# Side-chain requirements of a minibinder against a Burkholderia ubonensis AraC/XylS-type domain

The site on the HTH araC/xylS-type domain-containing protein from Burkholderia ubonensis posed a mixed chemical problem. A nonpolar patch of proline, leucine, phenylalanine and isoleucine lay among several arginines and a few acidic residues, so a binder had to cover hydrophobic surface while accommodating charges of both signs.

Target sequence: MRAFRASAGETPLRFIMQRRVERATTLLVHTDTPLVGIAQDCGFADQAHMTTCFRRIVDNTPARIRRERG

Starting minibinder, 90 residues: MSEEERALARLKELVEEAKRLADELEPIGPDEEADRTIGLLKQFVKMVEEGKAEKAVKEEGMSVVSVLRDLIEAVREAIEEIRRKLAAAA

Folding the sequences together gives this model.
């Protein structure tokens, strides 16, 4: 039997936000879904909130990722 | 029973199942990502039970129910992966 531990500094809320950013990134790269629709589908409050979260988590923006996918 | 109360109860059930499966997997080869996920879920359950979740979640622009639902999805993925590894080892 063992203890289950998160890394130092890691929180449940940051973990969730990382997962939401990952799902949104998949949609940004693989679909033409508008940014406002992706924010809604992935649980962000709005497109601006999604952009703020992206900058914090992956140091990038949804608009840049969409533009640079191809 | 409220939507939040149902989600918390569901999450707690899944966390206990995930812990049991992770213990079974450990001697074969622990899943570090699953172990990390279980730990984070236990932390959030504790935050909810101590009445500390609402403020923290609101500060991040989220709701407790939406976070619980995301965590339920995360633990279900962890359980599925652990079961896959146990089956492969059988």
């Amino acid at each position: 039997m063992r203890a289950f531990r998160a890394s130092a500094g890691e929180t449940p809320l940051r973990f969730i936000m990382q997962r939401r950013v990952e799902r949104a990134t998949t949609l940004l790269v693989h679909t033409d879904t508008p940014l406002v629709g992706i924010a809604q589908d992935c649980g962000f409050a709005d497109q601006a909130h999604m952009t703020t979260c992206f900058r914090r988590i992956v140091d990038n923006t949804p608009a840049r990722i969409r533009r640079e996918r191809g | 029973m409220s939507e939040e109360e149902r989600a918390l109860a569901r999450l707690k059930e899944l966390v206990e199942e995930a812990k049991r499966l992770a213990d079974e997997l450990e001697p074969i080869g622990p899943d570090e990502e699953a172990d990390r996920t279980i730990g984070l879920l236990k932390q959030f359950v504790k935050m909810v039970e101590e009445g500390k979740a609402e403020k923290a979640v609101k500060e991040e622009g989220m709701s407790v129910v939406s976070v619980l639902r995301d965590l339920i999805e995360a633990v279900r993925e962890a359980i599925e992966e652990i079961r896959r590894k146990l089956a492969a080892a059988a």

All structures and binding effects described here were predicted by computation, and none was measured. In each trial, a script mutated the working design, meaning the best binder so far, and the variant was compared with it. All mutations were in the binder, and target residues are identified as such.

## Trial 1: G61R

With G61R, in a binder loop, computed binding went up. Glycine had only grazed target A45 and H49, whereas arginine lay against both and formed a salt bridge with target D46. Its length and positive charge probably let it use an acidic spot beyond glycine's reach. R61 was carried forward in the working design.

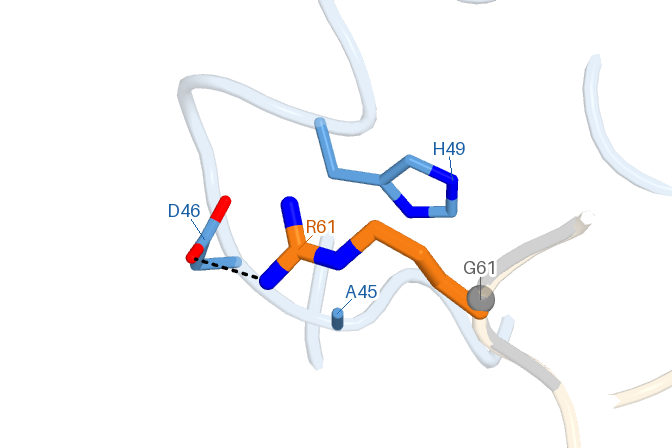
G61R near target A45, D46 and H49, with the old side chain in gray, the new one in orange and target residues in blue. Only one of the repeated predictions is pictured each time, with dashes for its possible hydrogen bonds; only those that persist from model to model count as bonds in the text.

## Trial 2: L40H

L40H, in helix 2, scored level with the working design and was not kept. Leucine had contacted target A6, E10, T11, P12 and F15. Histidine lost target A6 and T11 but retained the others and hydrogen-bonded to target E10. The polar bond may have offset the narrower packing.

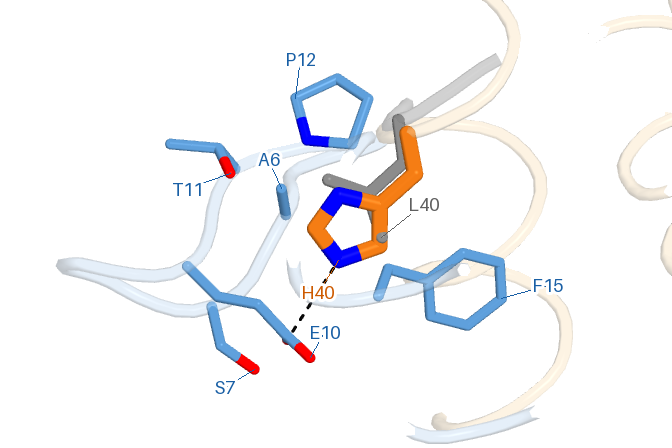
L40H with target A6, E10, T11, P12 and F15.

## Trial 3: E60A

The helix 3 mutation E60A left the ranking about the same and was set aside. Glutamate had rested on target L13, with a backbone hydrogen bond to target H49 and a salt bridge to target R56. Alanine merely brushed target L13, M17 and H49, suggesting that the lost interactions had offered little net benefit.

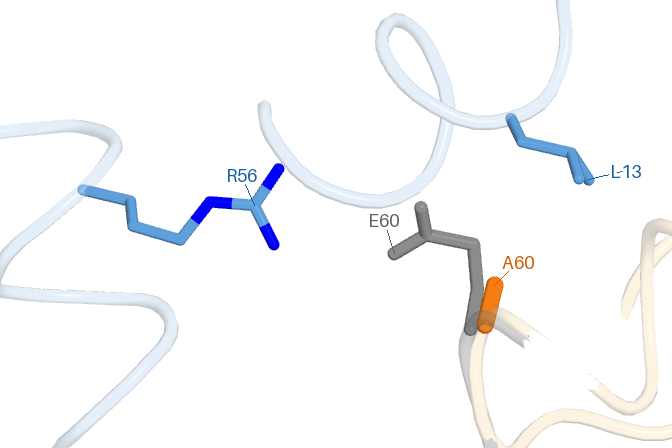
E60A beside target L13 and R56.

## Trial 4: F44L

F44L, in helix 2, ranked far lower than the working design. Both side chains touched target P12, so the contacts did not explain the drop. Leucine is hydrophobic too, but may have filled the space less well than a broad aromatic ring.

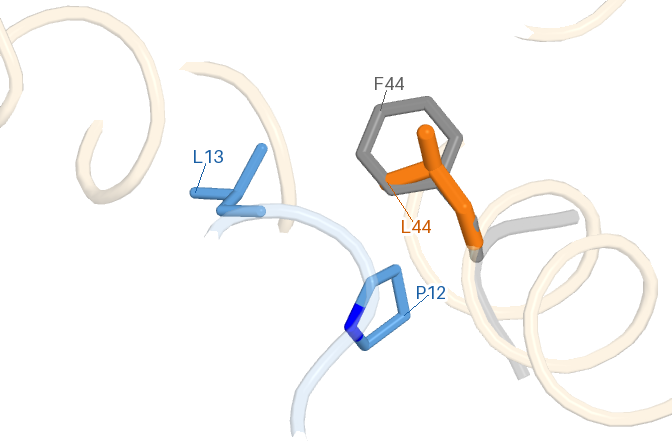
F44L next to target P12 and L13.

## Trial 5: D35E and T37Q

Together, D35E and T37Q in helix 2 made no appreciable difference to the score, and neither was retained. Neither acid at position 35 engaged the target consistently. Glutamine at 37 lay against target F15 as threonine had, so either polar side chain apparently sufficed there.

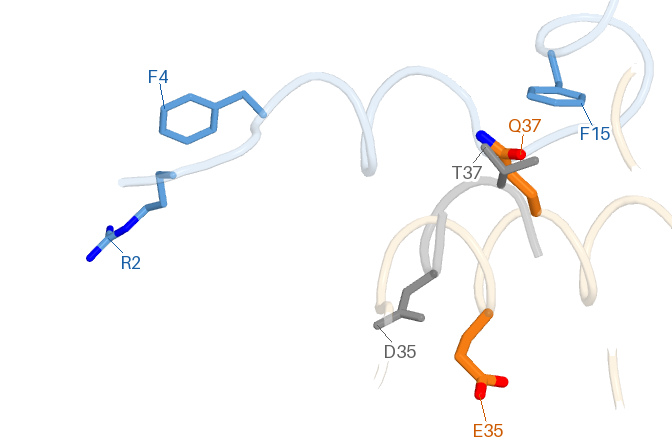
T37Q and D35E with target R2, F4 and F15.

## Trial 6: K19E and E73I

Computed binding held steady with K19E in helix 1 and E73I in helix 4, and the pair was not adopted. Glutamate at 19 met target F4, where lysine had made no lasting contact. Position 73 only skimmed target R19 before and after, which probably left isoleucine little surface to bury.

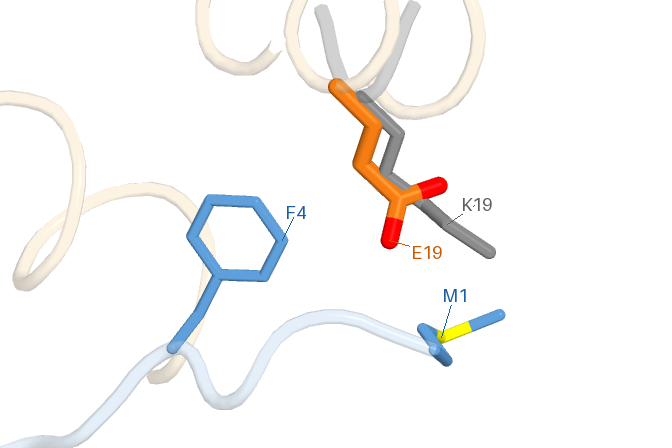
K19E near target M1 and F4.

## Trial 7: E60M

E60M, in helix 3, ranked alongside the working design and did not replace it. Methionine preserved the contact with target L13 and the backbone hydrogen bond to target H49, but lost the salt bridge to target R56. Elsewhere, binder E26 paired with target R2. As with alanine, the charge at 60 appeared dispensable.

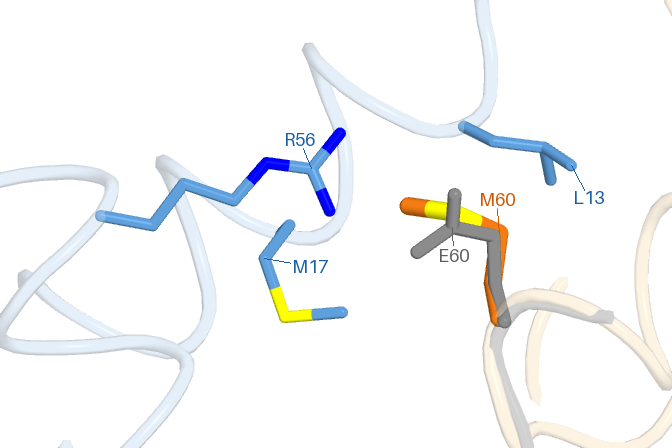
E60M with target L13, M17 and R56.

## Trial 8: D31Y and F44V

The modelled interface deteriorated sharply with D31Y in a loop and F44V in helix 2. Position 31 had no stable target partner in either form. Valine still reached target P12, but binder L40, Q43 and V57 lost their respective contacts with target T11, P12 and L13. The F44L result cast suspicion on the missing ring, although this trial could not separate the mutations.

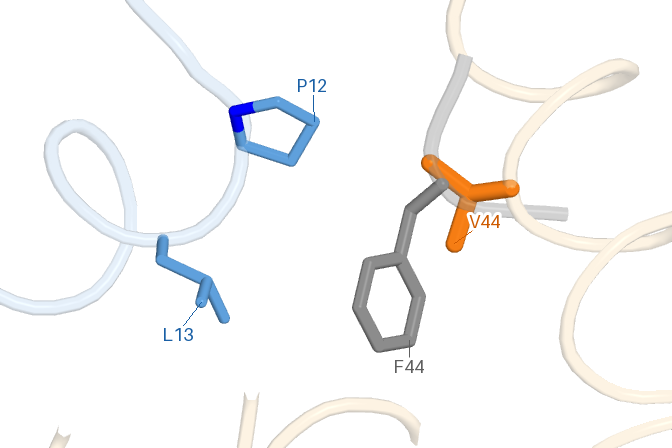
F44V beside target P12 and L13.

## Trial 9: V57F

V57F, in helix 3, was far inferior by the score. Phenylalanine contacted target L13 as valine had, but binder V67 lost its hold on that residue while binder M62 gained contact with target I16. The added bulk plausibly disturbed a close-fitting cluster around target L13.

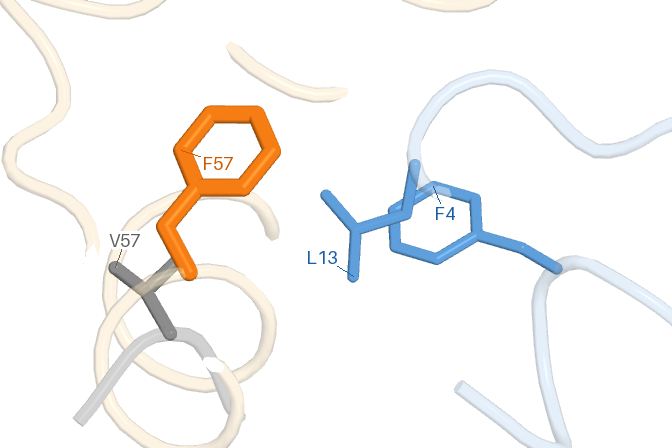
V57F with target F4 and L13.

## Trial 10: L71P

With L71P in helix 4, computed binding went down steeply. Leucine had covered target F15 and I16, while proline reached only the latter. Binder F44 gained contact with target I16, but binder L40, S66 and V67 parted from target T11, R20 and L13, respectively. Proline lacks the amide hydrogen used in helical bonding, so a distorted helix could explain such widespread changes.

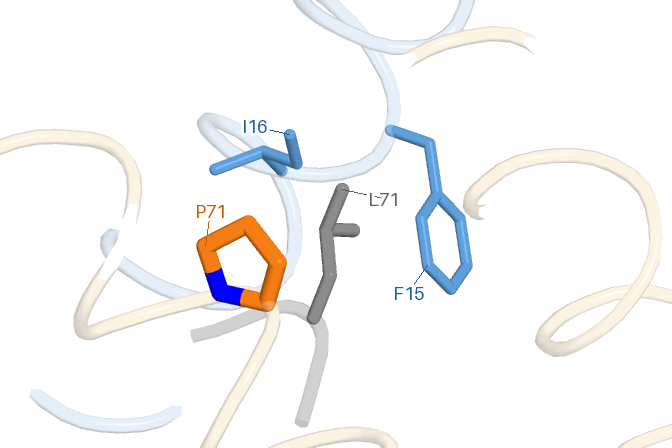
L71P next to target F15 and I16.

## Trial 11: F44V

On its own, F44V in helix 2 scored far below the working design. The contact with target P12 persisted, but binder V67 no longer met target L13. This mutation was therefore enough to cause a large loss without D31Y, perhaps because the ring had supported the surrounding packing.

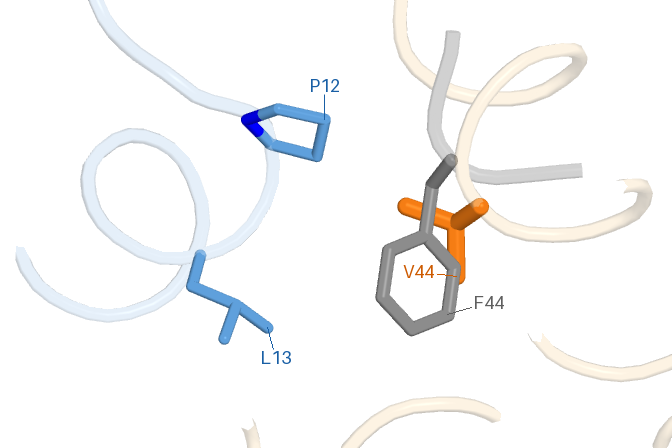
F44V with target P12 and L13.

## Trial 12: A56F and D70K

A56F in helix 3, combined with D70K in helix 4, ranked much lower. A56 had lightly touched target L13, and D70 had lain against target I16 while forming a salt bridge with target R20. The variant could not be placed reliably on the target, leaving its contacts unknown. Repulsion between lysine and the target's arginines was plausible, but so was crowding by phenylalanine.

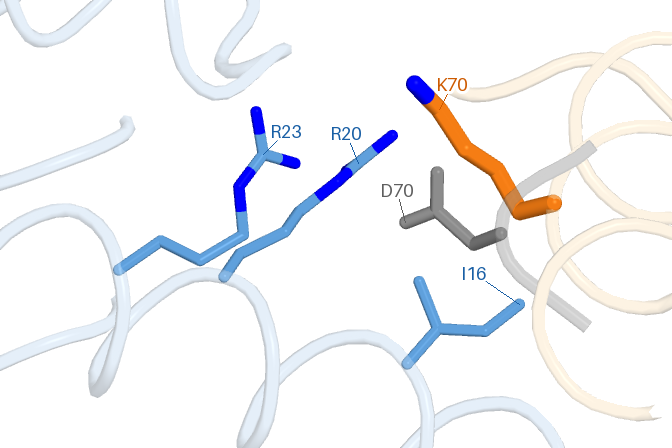
D70K near target I16, R20 and R23.

## Trial 13: F44W

F44W, in helix 2, was about equal by the score and was not carried forward. Tryptophan maintained the contact with target P12 and added target L13, while binder E26 formed a salt bridge with target R2. Set against leucine and valine, this suggested that the position needed a large aromatic side chain, with no further reward for exceeding phenylalanine's size.

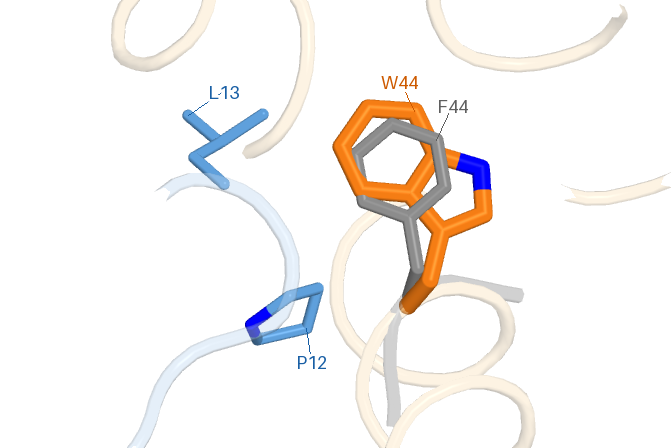
F44W alongside target P12 and L13.

## Trial 14: S66K

The helix 4 mutation S66K scored below the working design. Serine had hydrogen-bonded to target R20, whereas lysine made only glancing contact. Replacing a hydrogen-bond acceptor with a positive charge beside arginine probably accounted for the decline.

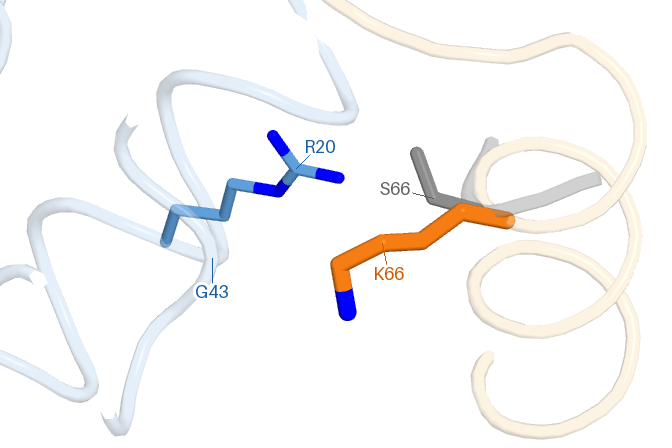
S66K with target R20 and G43.

## Trial 15: E26R

E26R, in helix 1, left computed binding essentially unchanged and was not kept. Neither residue held a persistent target contact in this comparison. The salt bridge from E26 to target R2 seen in some other models thus seemed to contribute little.

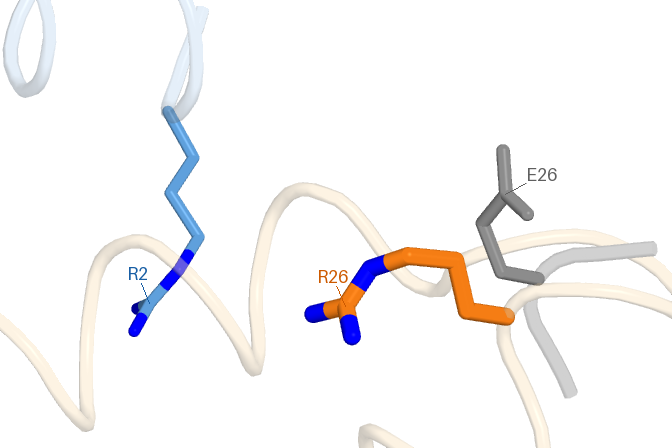
E26R near target R2.

## Trial 16: E60D

With E60D in helix 3, the modelled interface was about as good as before, and the working design stood. The shorter acid kept the backbone hydrogen bond to target H49 and the salt bridge to target R56, but lost target L13. Binder E26 again paired with target R2. Position 60 had tolerated changes in both length and charge.

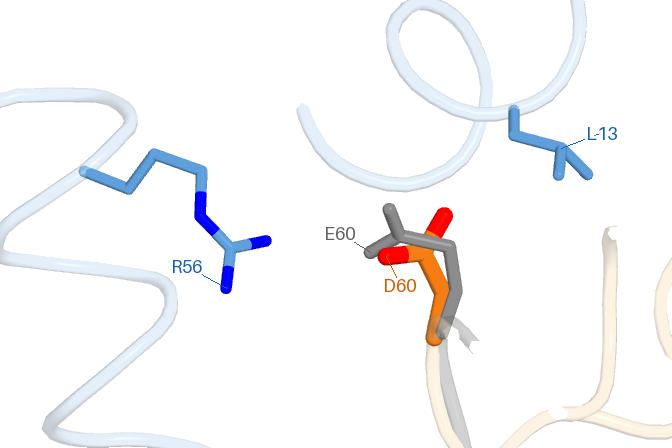
E60D beside target L13 and R56.

## Trial 17: D35E

Alone, D35E in helix 2 ranked on a par with the working design and was not adopted. Lengthening the acid created no dependable target contact, consistent with its behaviour alongside T37Q.

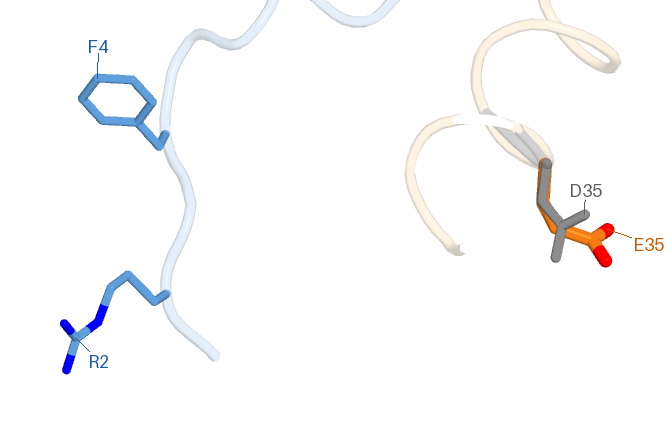
D35E with target R2 and F4.

## Trial 18: K42M and L71F

The modelled interface improved with K42M in helix 2 and L71F in helix 4. Methionine settled against target F4, where lysine had lacked a regular contact. Phenylalanine kept leucine's contacts with target F15 and I16 and extended to target P12. Binder D23 also gained a salt bridge with target R2, and binder R36 met target F15. Both mutations plausibly buried more nonpolar surface, but neither was tested alone. Both entered the working design.

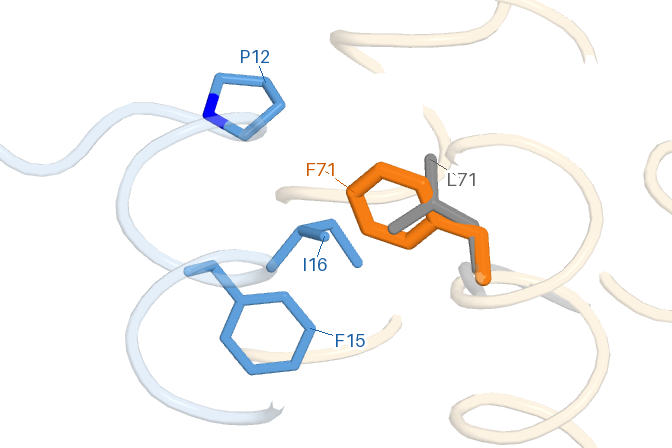
L71F next to target P12, F15 and I16.

## The resulting design

The best design overall carried K42M, G61R and L71F. It ranked far higher than the starting design, and its interface was predicted with confidence.

Final sequence: MSEEERALARLKELVEEAKRLADELEPIGPDEEADRTIGLLMQFVKMVEEGKAEKAVKEERMSVVSVLRDFIEAVREAIEEIRRKLAAAA

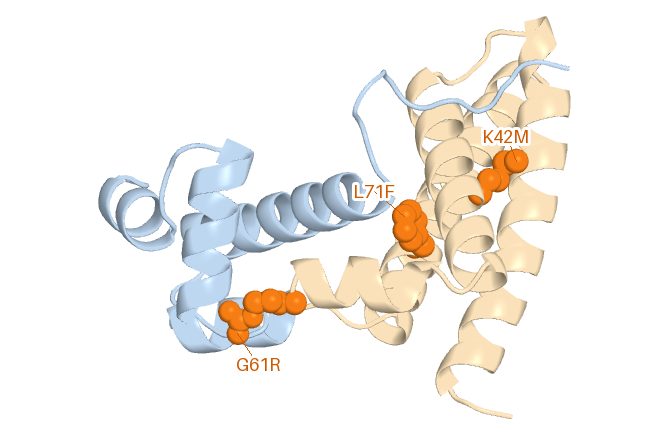
The whole final complex, with the target in pale blue, the binder in pale orange and side chains that differ from the start as orange spheres.

## What the target wants from a binder

The predictions favored a closely fitted hydrophobic centre over target P12, L13, F15 and I16, supplied by binder L40, F44, V57, M62, V67 and F71. Position 44 did best with phenylalanine or tryptophan, and position 57 with compact valine. Phenylalanine at 71 was favored together with methionine at 42, which joined binder A22 and I38 around target F4.

Around that centre, the predictions favored arginine at binder 61, facing target D46, and hydrogen-bonding serine over lysine at 66, facing target R20. Binder D70 and E77 paired with target R20 and R19 in the model, although neither acid's contribution was isolated. A modelled salt bridge did not always matter, since position 60 gave one up without evident cost. Binder positions 19, 26, 35, 37, 40 and 73 also tolerated the substitutions tried.

The changes that the predictions disfavored were smaller aliphatic residues at 44, a bulky ring at 57, proline within helix 4 at 71, and lysine near target R20, shown directly at binder 66 and only suggested at 70.